Student: The surface this nanobody covers is a mix of helices, strands and loops on a polymerase beta nucleotidyltransferase domain-containing protein from Candidatus Atribacteria bacterium RBG_16_35_8.

The target sequence is: MKATAVYKKREEEILDKIVSLLKEDIKPNRILLFGSRAVGKYNPGSDFDIAVDGKKIDVRRMRELKEKLEEVLGLHKVDIIFLESVDKEFENIILRRGKILYERCT

The starting binder is: EVQLVESGGGLVQTGGSLRLSCTASGSLSSLISMGWYRQVPGTQYELVAGILKRDLISYEDSVKGRFTISRDNAKNTLYLQMNSLKPEDTGMYYCAGYARDEPDKSWGQGTQVTVSS

Folding the sequences together gives this model.
């Protein structure tokens, strides 16, 4: 197995775990990957930059969620941004350039 | 809580340049979003230029090509280079950002930019 294929499989496994935790805890409309991993310009240690289209949660729940994510992610770091909390200019960029990891069926 | 302090404002003639600086009390790398905002009289704050994470940069249309946002992690400072200034750029400029896991932005106290004709 080539090194690139191993990194891609590992990335997908991590993303699946992230999506599963976020769906349960936040019940969002969408979850997107953005940043370097979304555009394929990353190394194996790059952060997982995650945008959530959903109601933001309070600081206590965010800290609890982050603790669960850290248990799953090992040495990888995840950053979670709620689209309602960022300026519209950035929301538009994330929606245009990001990869949808999950979208609620309606 | 991150504290932000702006500097570099002042009075300048049309066509002139200013460089605003914003120094953070913690590491800039702890901030997931940072930007410069200005208050148009009688309105809300508007994003002039911002950085999300390391490499997502946005500029207001009216400043594109004239303003450049940058940061220096070693100096723990966010910059706004303002060239070709116009009287309509006059206003109070604020540095703002939020850290990972913080629900609200932290704001500086502002620095006045005045562009004379």
């Amino acid at each position: 197995m080539k090194a690139t294929a191993v990194y891609k499989k590992r990335e997908e496994e991590i993303l699946d775990k992230i999506v599963s935790l976020l769906k349960e805890d936040i019940k969002p409309n969408r979850i997107l990957l953005f940043g370097s991993r979304a555009v394929g310009k990353y190394n194996p240690g790059s952060d997982f930059d995650i945008a959530v289209d959903g109601k933001k949660i309070d600081v206590r729940r965010m800290r609890e969620l982050k603790e669960k994510l850290e248990e799953v992610l090992g040495l990888h770091k995840v950053d979670i941004i709620f689209l309602e909390s960022v300026d519209k200019e950035f929301e538009n960029i994330i929606l245009r350039r990001g990869k949808i990891l999950y979208e609620r069926c309606t | 809580e991150v504290q932000l302090v702006e500097s570099g404002g002042g009075l300048v003639q049309t066509g002139g340049s200013l460089r605003l600086s914003c120094t953070a009390s913690g590491s800039l790398s702890s901030l997931i979003s940072m930007g410069w905002y200005r208050q148009v009289p009688g309105t809300q704050y508007e994003l002039v230029a911002g950085i999300l994470k390391r490499d997502l940069i946005s500029y207001e249309d009216s400043v594109k090509g004239r303003f450049t946002i940058s940061r220096d992690n070693a100096k723990n400072t966010l910059y706004l280079q303002m060239n070709s200034l116009k009287p309509e750029d006059t206003g109070m400029y604020y540095c703002a950002g939020y850290a990972r896991d913080e629900p609200d932005k932290s704001w500086g106290q502002g620095t006045q930019v005045t562009v004379s004709s």

How do they meet?

Tutor: Every structure and outcome here is computed, with no measurement behind it. Numbering runs sequentially along each chain, without an antibody scheme. The binder's CDR2 covers a hydrophobic patch around target Phe90 and reaches target Asp47, Asp49 and Asp79. CDR1 rests on target Asp79 and Ile81, while CDR3 and the framework both meet target Asp87. Each step compares one replacement in the binder with the parent, the best design so far.

Student: Is L52D, in CDR2, expected to enhance or reduce affinity?

Tutor: To reduce it greatly. Leu52 nestles against target Phe34, Phe90 and Ile94, whereas the aspartate variant has no reliable predicted placement. Burying a charge among those oily side chains is probably too costly.

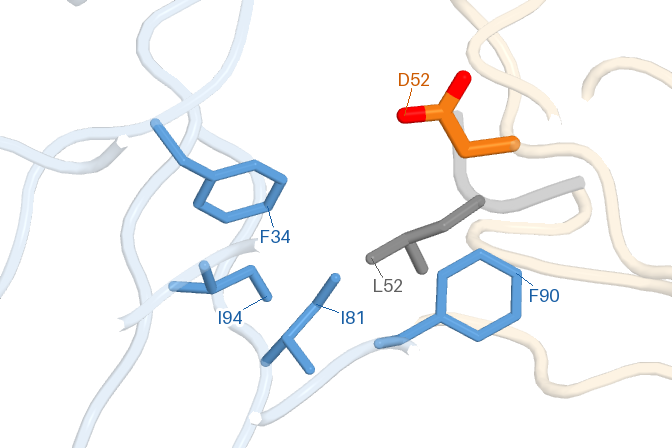
L52D laid onto the parent's pose, with the old side chain gray, the new one orange, and target Phe34, Ile81, Phe90 and Ile94 blue. Only one of the repeated predictions is pictured each time, with dashes for its possible hydrogen bonds; the text counts only contacts that most of the models share.

Student: Where does E102M, in CDR3, land relative to the parent?

Tutor: On par, by prediction. Glu102 has no steady partner. Methionine reaches target Val59, and binder Pro103 picks up target Asp58, but the extra contact brings no clear benefit.

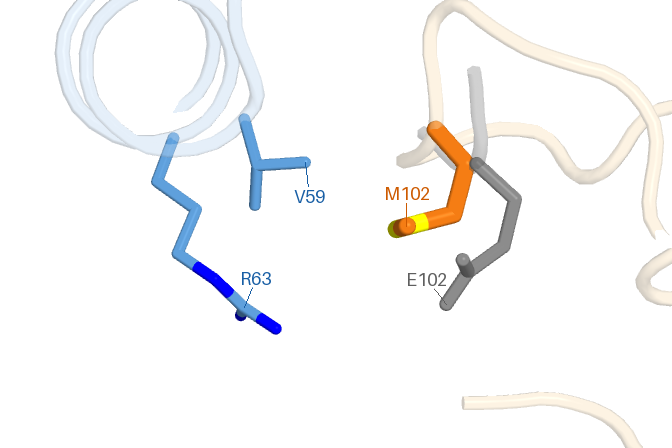
E102M with target Val59 and Arg63.

Student: Suppose its neighbor carried P103Q. Would the binder be poorer?

Tutor: No, it is predicted to be about as good. Proline lies against target Val59, and glutamine against target Lys56 and Phe82 instead, apparently an even trade.

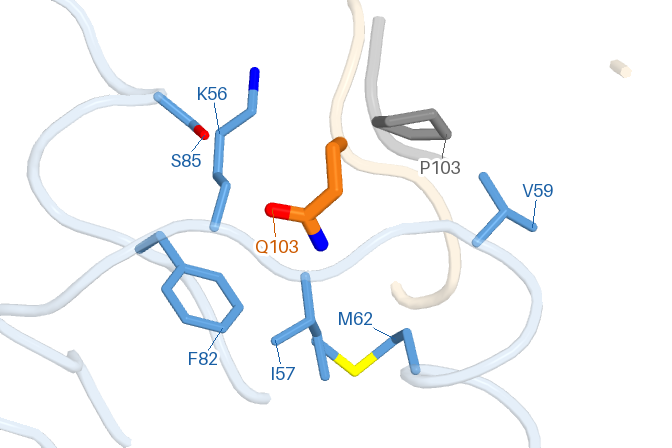
P103Q with target Lys56, Val59, Phe82 and nearby residues.

Student: Could L56T, in CDR2, cost the binder some grip?

Tutor: No, the modelled grip holds. Threonine keeps leucine's contacts with target Phe90 and Ile93, so a smaller, partly polar side chain seems sufficient here.

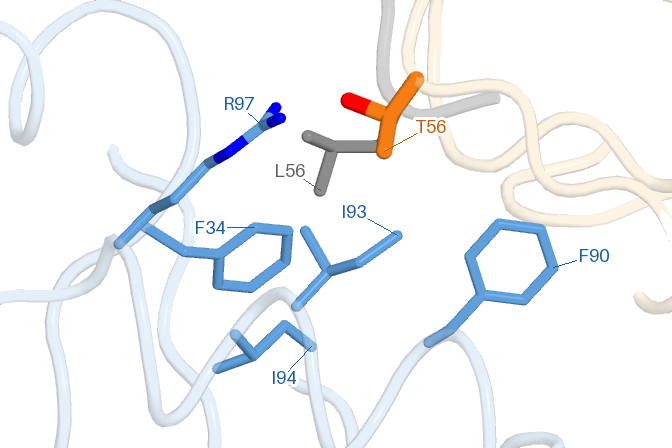
L56T with target Phe90, Ile93 and their neighbors.

Student: Should S33T, in CDR1, raise or lower affinity?

Tutor: It is expected to raise it, and this variant becomes the parent. Serine has no lasting contact, while threonine leans on target Phe90, plausibly through its added methyl group. That ring also gains binder Leu47 as a partner and loses binder Ser58.

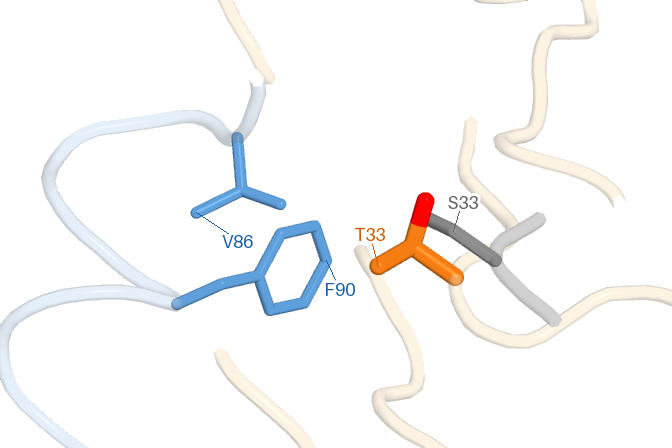
S33T with target Val86 and Phe90.

Student: Where does K53R, in CDR2, stand against this parent?

Tutor: Level with it in the predictions. Lysine forms salt bridges with target Asp47, Asp49 and Asp79. Arginine keeps the latter two and adds contact with target Phe34. Either positive side chain appears to suit this acidic cluster.

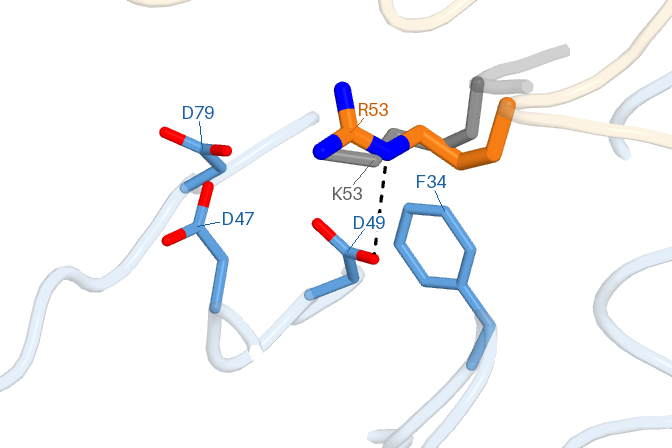
K53R with target Phe34, Asp47, Asp49 and Asp79.

Student: Would S58T, also in CDR2, make a poorer binder?

Tutor: No, predicted binding is much the same. Serine only grazes target Glu89 and Ile93. Threonine settles against Ile93, but here the extra methyl earns nothing evident.

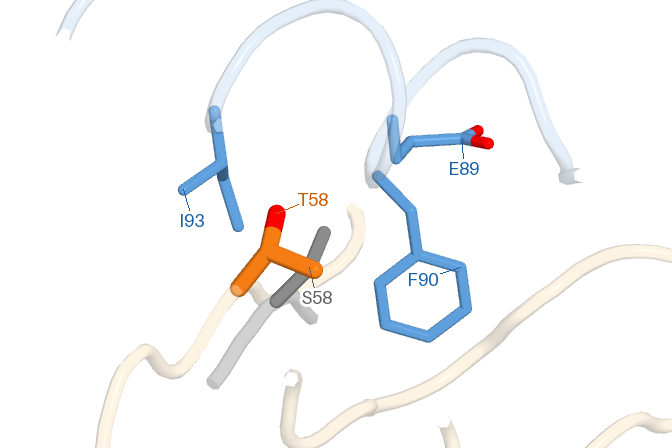
S58T with target Glu89, Phe90 and Ile93.

Student: Could Y98P, in CDR3, weaken the hold?

Tutor: Yes, the predicted hold weakens drastically. Tyr98 rests on target Ile81, and with proline no convincing complex emerges. Proline restricts the backbone and lacks an amide hydrogen, so it may distort the base of the loop.

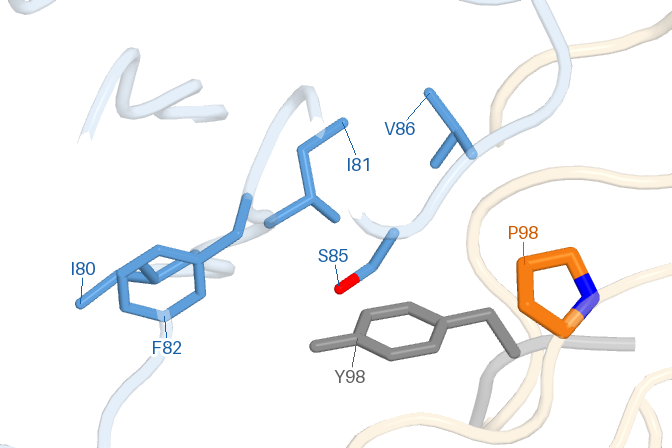
Y98P with target Ile81, Ser85, Val86 and nearby residues.

Student: Is K53N expected to help or hurt affinity?

Tutor: To hurt it. Lysine's salt bridges to the target's aspartates give way to a hydrogen bond with Asp49. Since arginine is tolerated, the loss of positive charge, perhaps along with reach, is the likely cause.

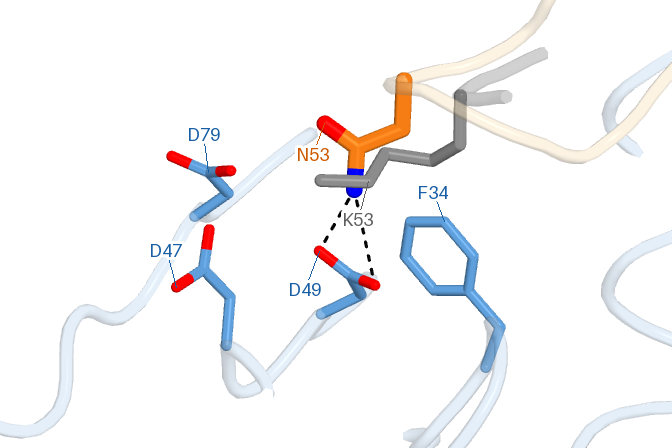
K53N with target Phe34, Asp47, Asp49 and Asp79.

Student: Where does G50N, in CDR2, fall relative to the parent?

Tutor: Far below it, with no trustworthy pose predicted. Gly50 just brushes target Phe90. There may be no room for asparagine, particularly with its polar amide beside that ring.

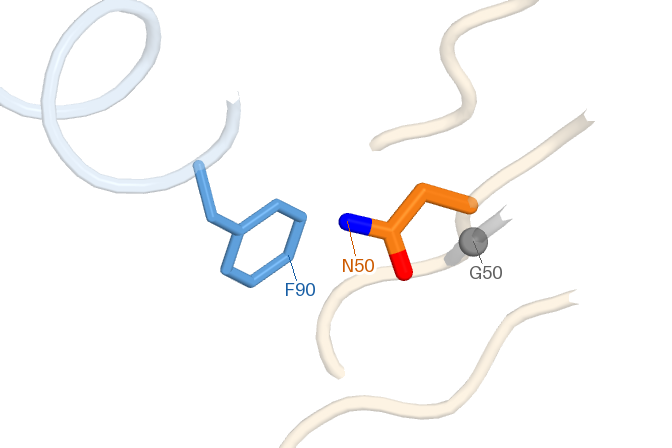
G50N with target Phe90.

Student: With I57V, in the same loop, would binding suffer?

Tutor: No, it is computed to stay about the same. Both side chains scarcely reach target Ile93, so trimming a carbon probably removes little.

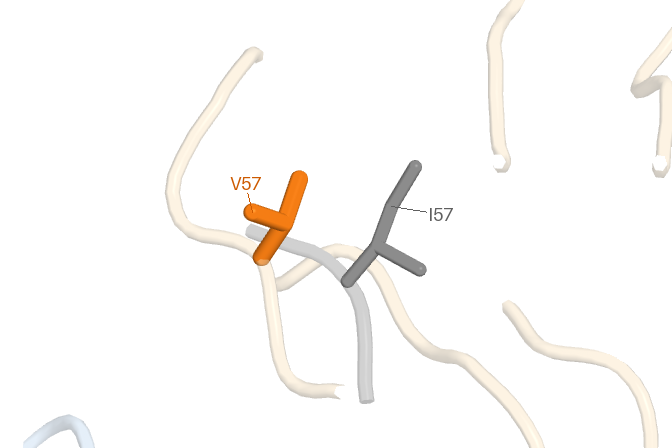
I57V, with no target residue close enough to draw.

Student: Might R100H, in CDR3, loosen the grip?

Tutor: No, the expected grip is unchanged. Arginine forms a salt bridge with target Asp79. Histidine gives that up but still lies against Asp79, and it hydrogen-bonds to target Lys66 and the backbone of target Ile80, which may compensate.

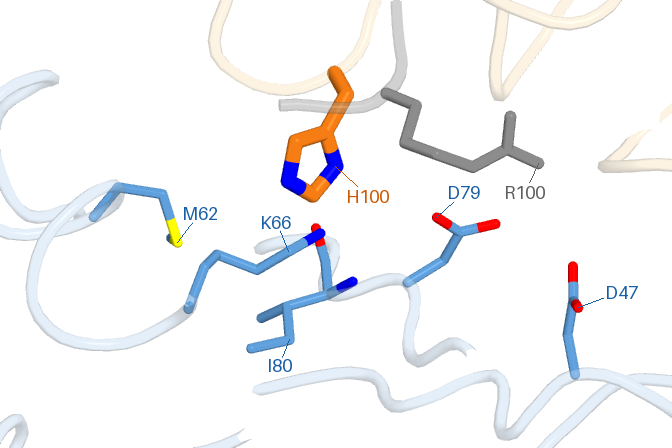
R100H with target Lys66, Asp79, Ile80 and nearby residues.

Student: Does Y98I promise higher or lower affinity?

Tutor: Higher, by prediction, so it joins S33T in the parent. Tyrosine's contact with target Ile81 shifts to Ser85 and Val86 with isoleucine. Target Ser85 also gains hydrogen bonds, one from the backbone of binder Pro103 and one between its own backbone and binder Lys105, although binder Leu56 loses target Ile93. A compact hydrophobic residue may let CDR3 sit closer without proline's backbone strain.

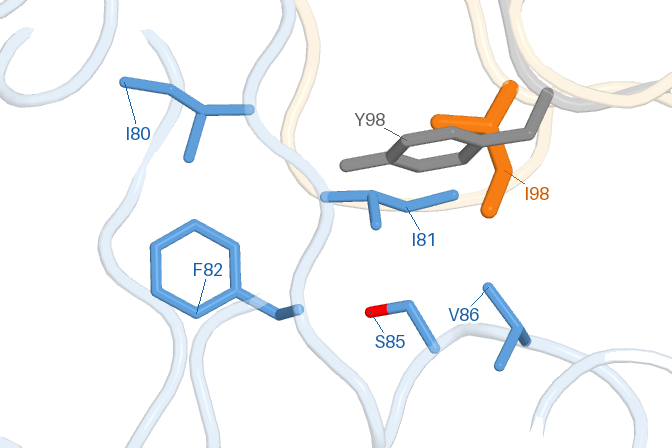
Y98I with target Ile81, Ser85, Val86 and nearby residues.

Student: Where does K105L, further along CDR3, land?

Tutor: Far below the parent, and the predictions cannot place it with confidence. Lys105 has that hydrogen bond to the backbone of target Ser85 and a salt bridge with target Asp87. Leucine's side chain can make neither, which suggests that this polar link is an anchor.

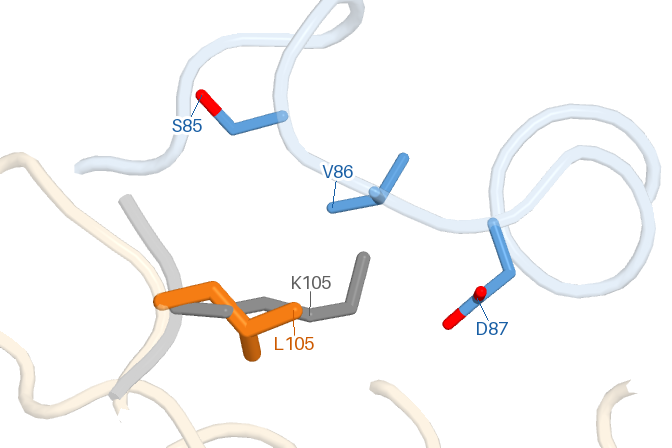
K105L laid onto the parent's pose, with target Ser85, Val86 and Asp87.

Student: Suppose P103V were present. Would the binder be worse off?

Tutor: No, it is predicted to be better, and the replacement is carried forward. In this parent, proline contacts target Ile57, Val59 and Phe82. Valine moves to target Lys56 and Met62, keeping the backbone hydrogen bond to target Ser85. Binder Leu56 regains target Ile93, while binder Ile98 loses target Val86 and binder Lys105 loses its bond to Ser85. These trades leave the cause unclear. Valine's hydrophobic shape may fit well, since glutamine also removes the proline without a gain, albeit in an earlier parent.

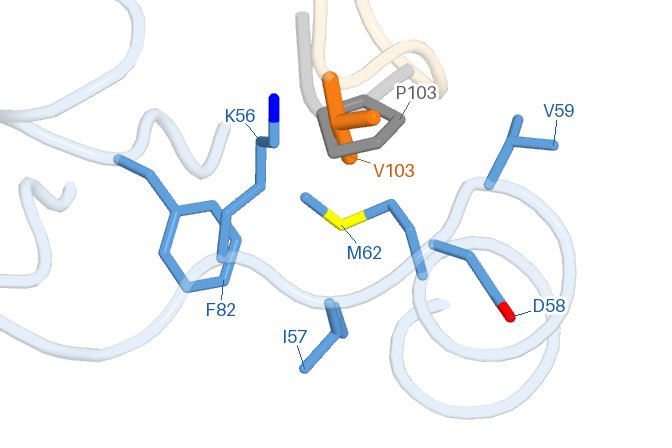
P103V with target Lys56, Ile57, Val59, Met62, Phe82 and Asp58.

Student: Could S58T cost any grip in this parent?

Tutor: No, the modelled grip again stays as it is. Threonine turns serine's glancing contacts with target Glu89 and Ile93 into packing against Ile93, with as little effect as before.

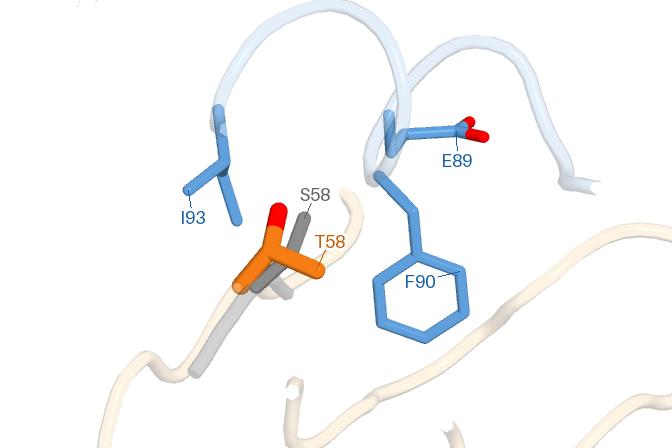
S58T in the updated parent, with target Glu89, Phe90 and Ile93.

Student: Is L31F, in CDR1, expected to enhance or reduce affinity?

Tutor: Neither. Leucine has no consistent target partner, and the ring finds none. Binder Lys53 gains contact with target Phe34, and binder Arg100 is no longer near the like charge of target Lys77, without a net benefit.

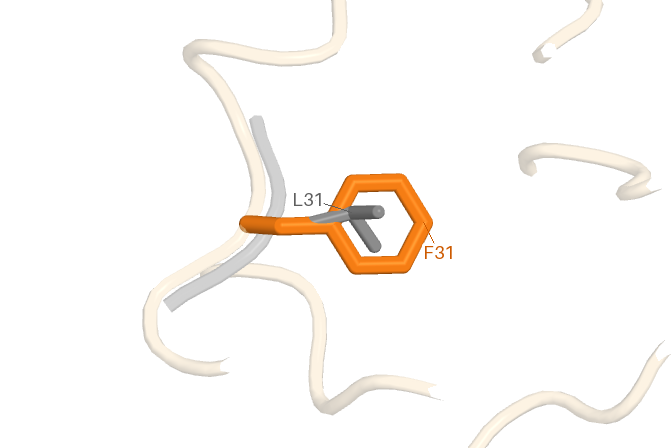
L31F, with no target residue close enough to draw.

Student: How does M34I, also in CDR1, compare with the parent?

Tutor: It is predicted to be on par. Both residues merely skim target Phe90, so the position seems to contribute little directly. Binder Arg100 comes near the positive target Lys66 at no apparent cost.

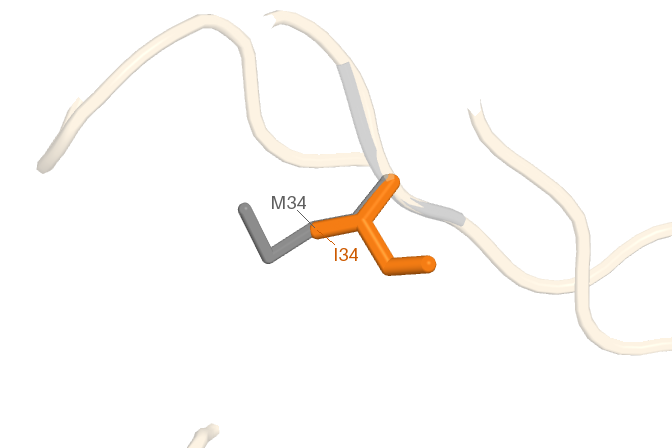
M34I, with no target residue close enough to draw.

Student: Would D101G, in CDR3, leave a poorer binder?

Tutor: No, about as good a one, by prediction. Aspartate's salt bridge with target Lys66 disappears, glycine hardly reaches target Met62, and binder Val103 gains target Phe82. The bridge may be worth little, or the new packing may offset its loss.

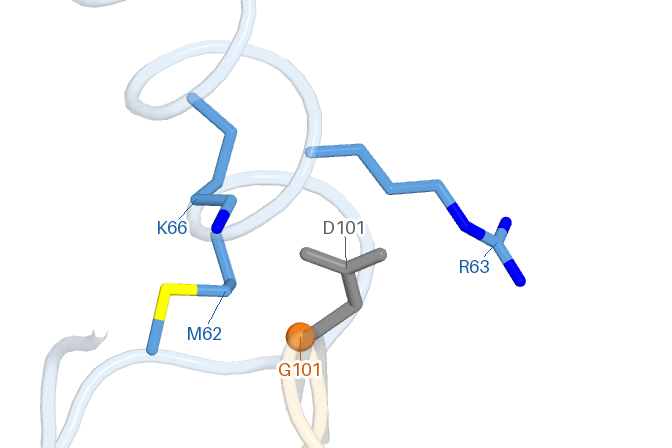
D101G with target Met62, Arg63 and Lys66.

Student: Which design comes out best overall?

Tutor: The one carrying S33T/Y98I/P103V. It has a confidently modelled interface and is predicted to bind far better than the starting nanobody.

Its sequence is: EVQLVESGGGLVQTGGSLRLSCTASGSLSSLITMGWYRQVPGTQYELVAGILKRDLISYEDSVKGRFTISRDNAKNTLYLQMNSLKPEDTGMYYCAGIARDEVDKSWGQGTQVTVSS

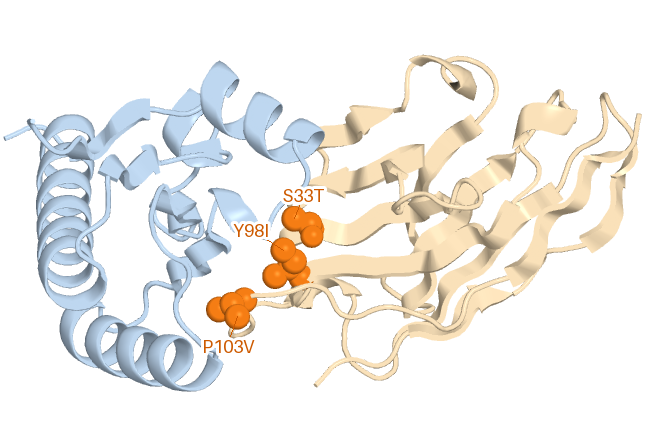
The whole final complex, with the target pale blue, the binder pale orange and the side chains that differ from the start as orange spheres.

Student: So what does this target want from a binder?

Tutor: The predictions favor nonpolar cover for the target's Phe34, Phe90, Ile93 and Ile94. Binder Leu52 is central, threonine at 33 adds contact with Phe90, and glycine at 50 appears to leave that ring room.

They also favor positive charge facing the target's aspartates: lysine or arginine at binder position 53 for the cluster around Asp49, and lysine at 105 for Asp87. In CDR3 they prefer the compact hydrophobic Ile98, against target Ile81 and Ser85, and Val103, against target Lys56 and Met62.

Binder positions 31, 34, 56, 57, 58, 100, 101 and 102 tolerate the replacements tried, so an added contact is no guarantee of a gain. What the predictions disfavor is a negative charge at 52, a polar side chain like asparagine at 50, proline at 98, and losing the positive charge at 53 or 105.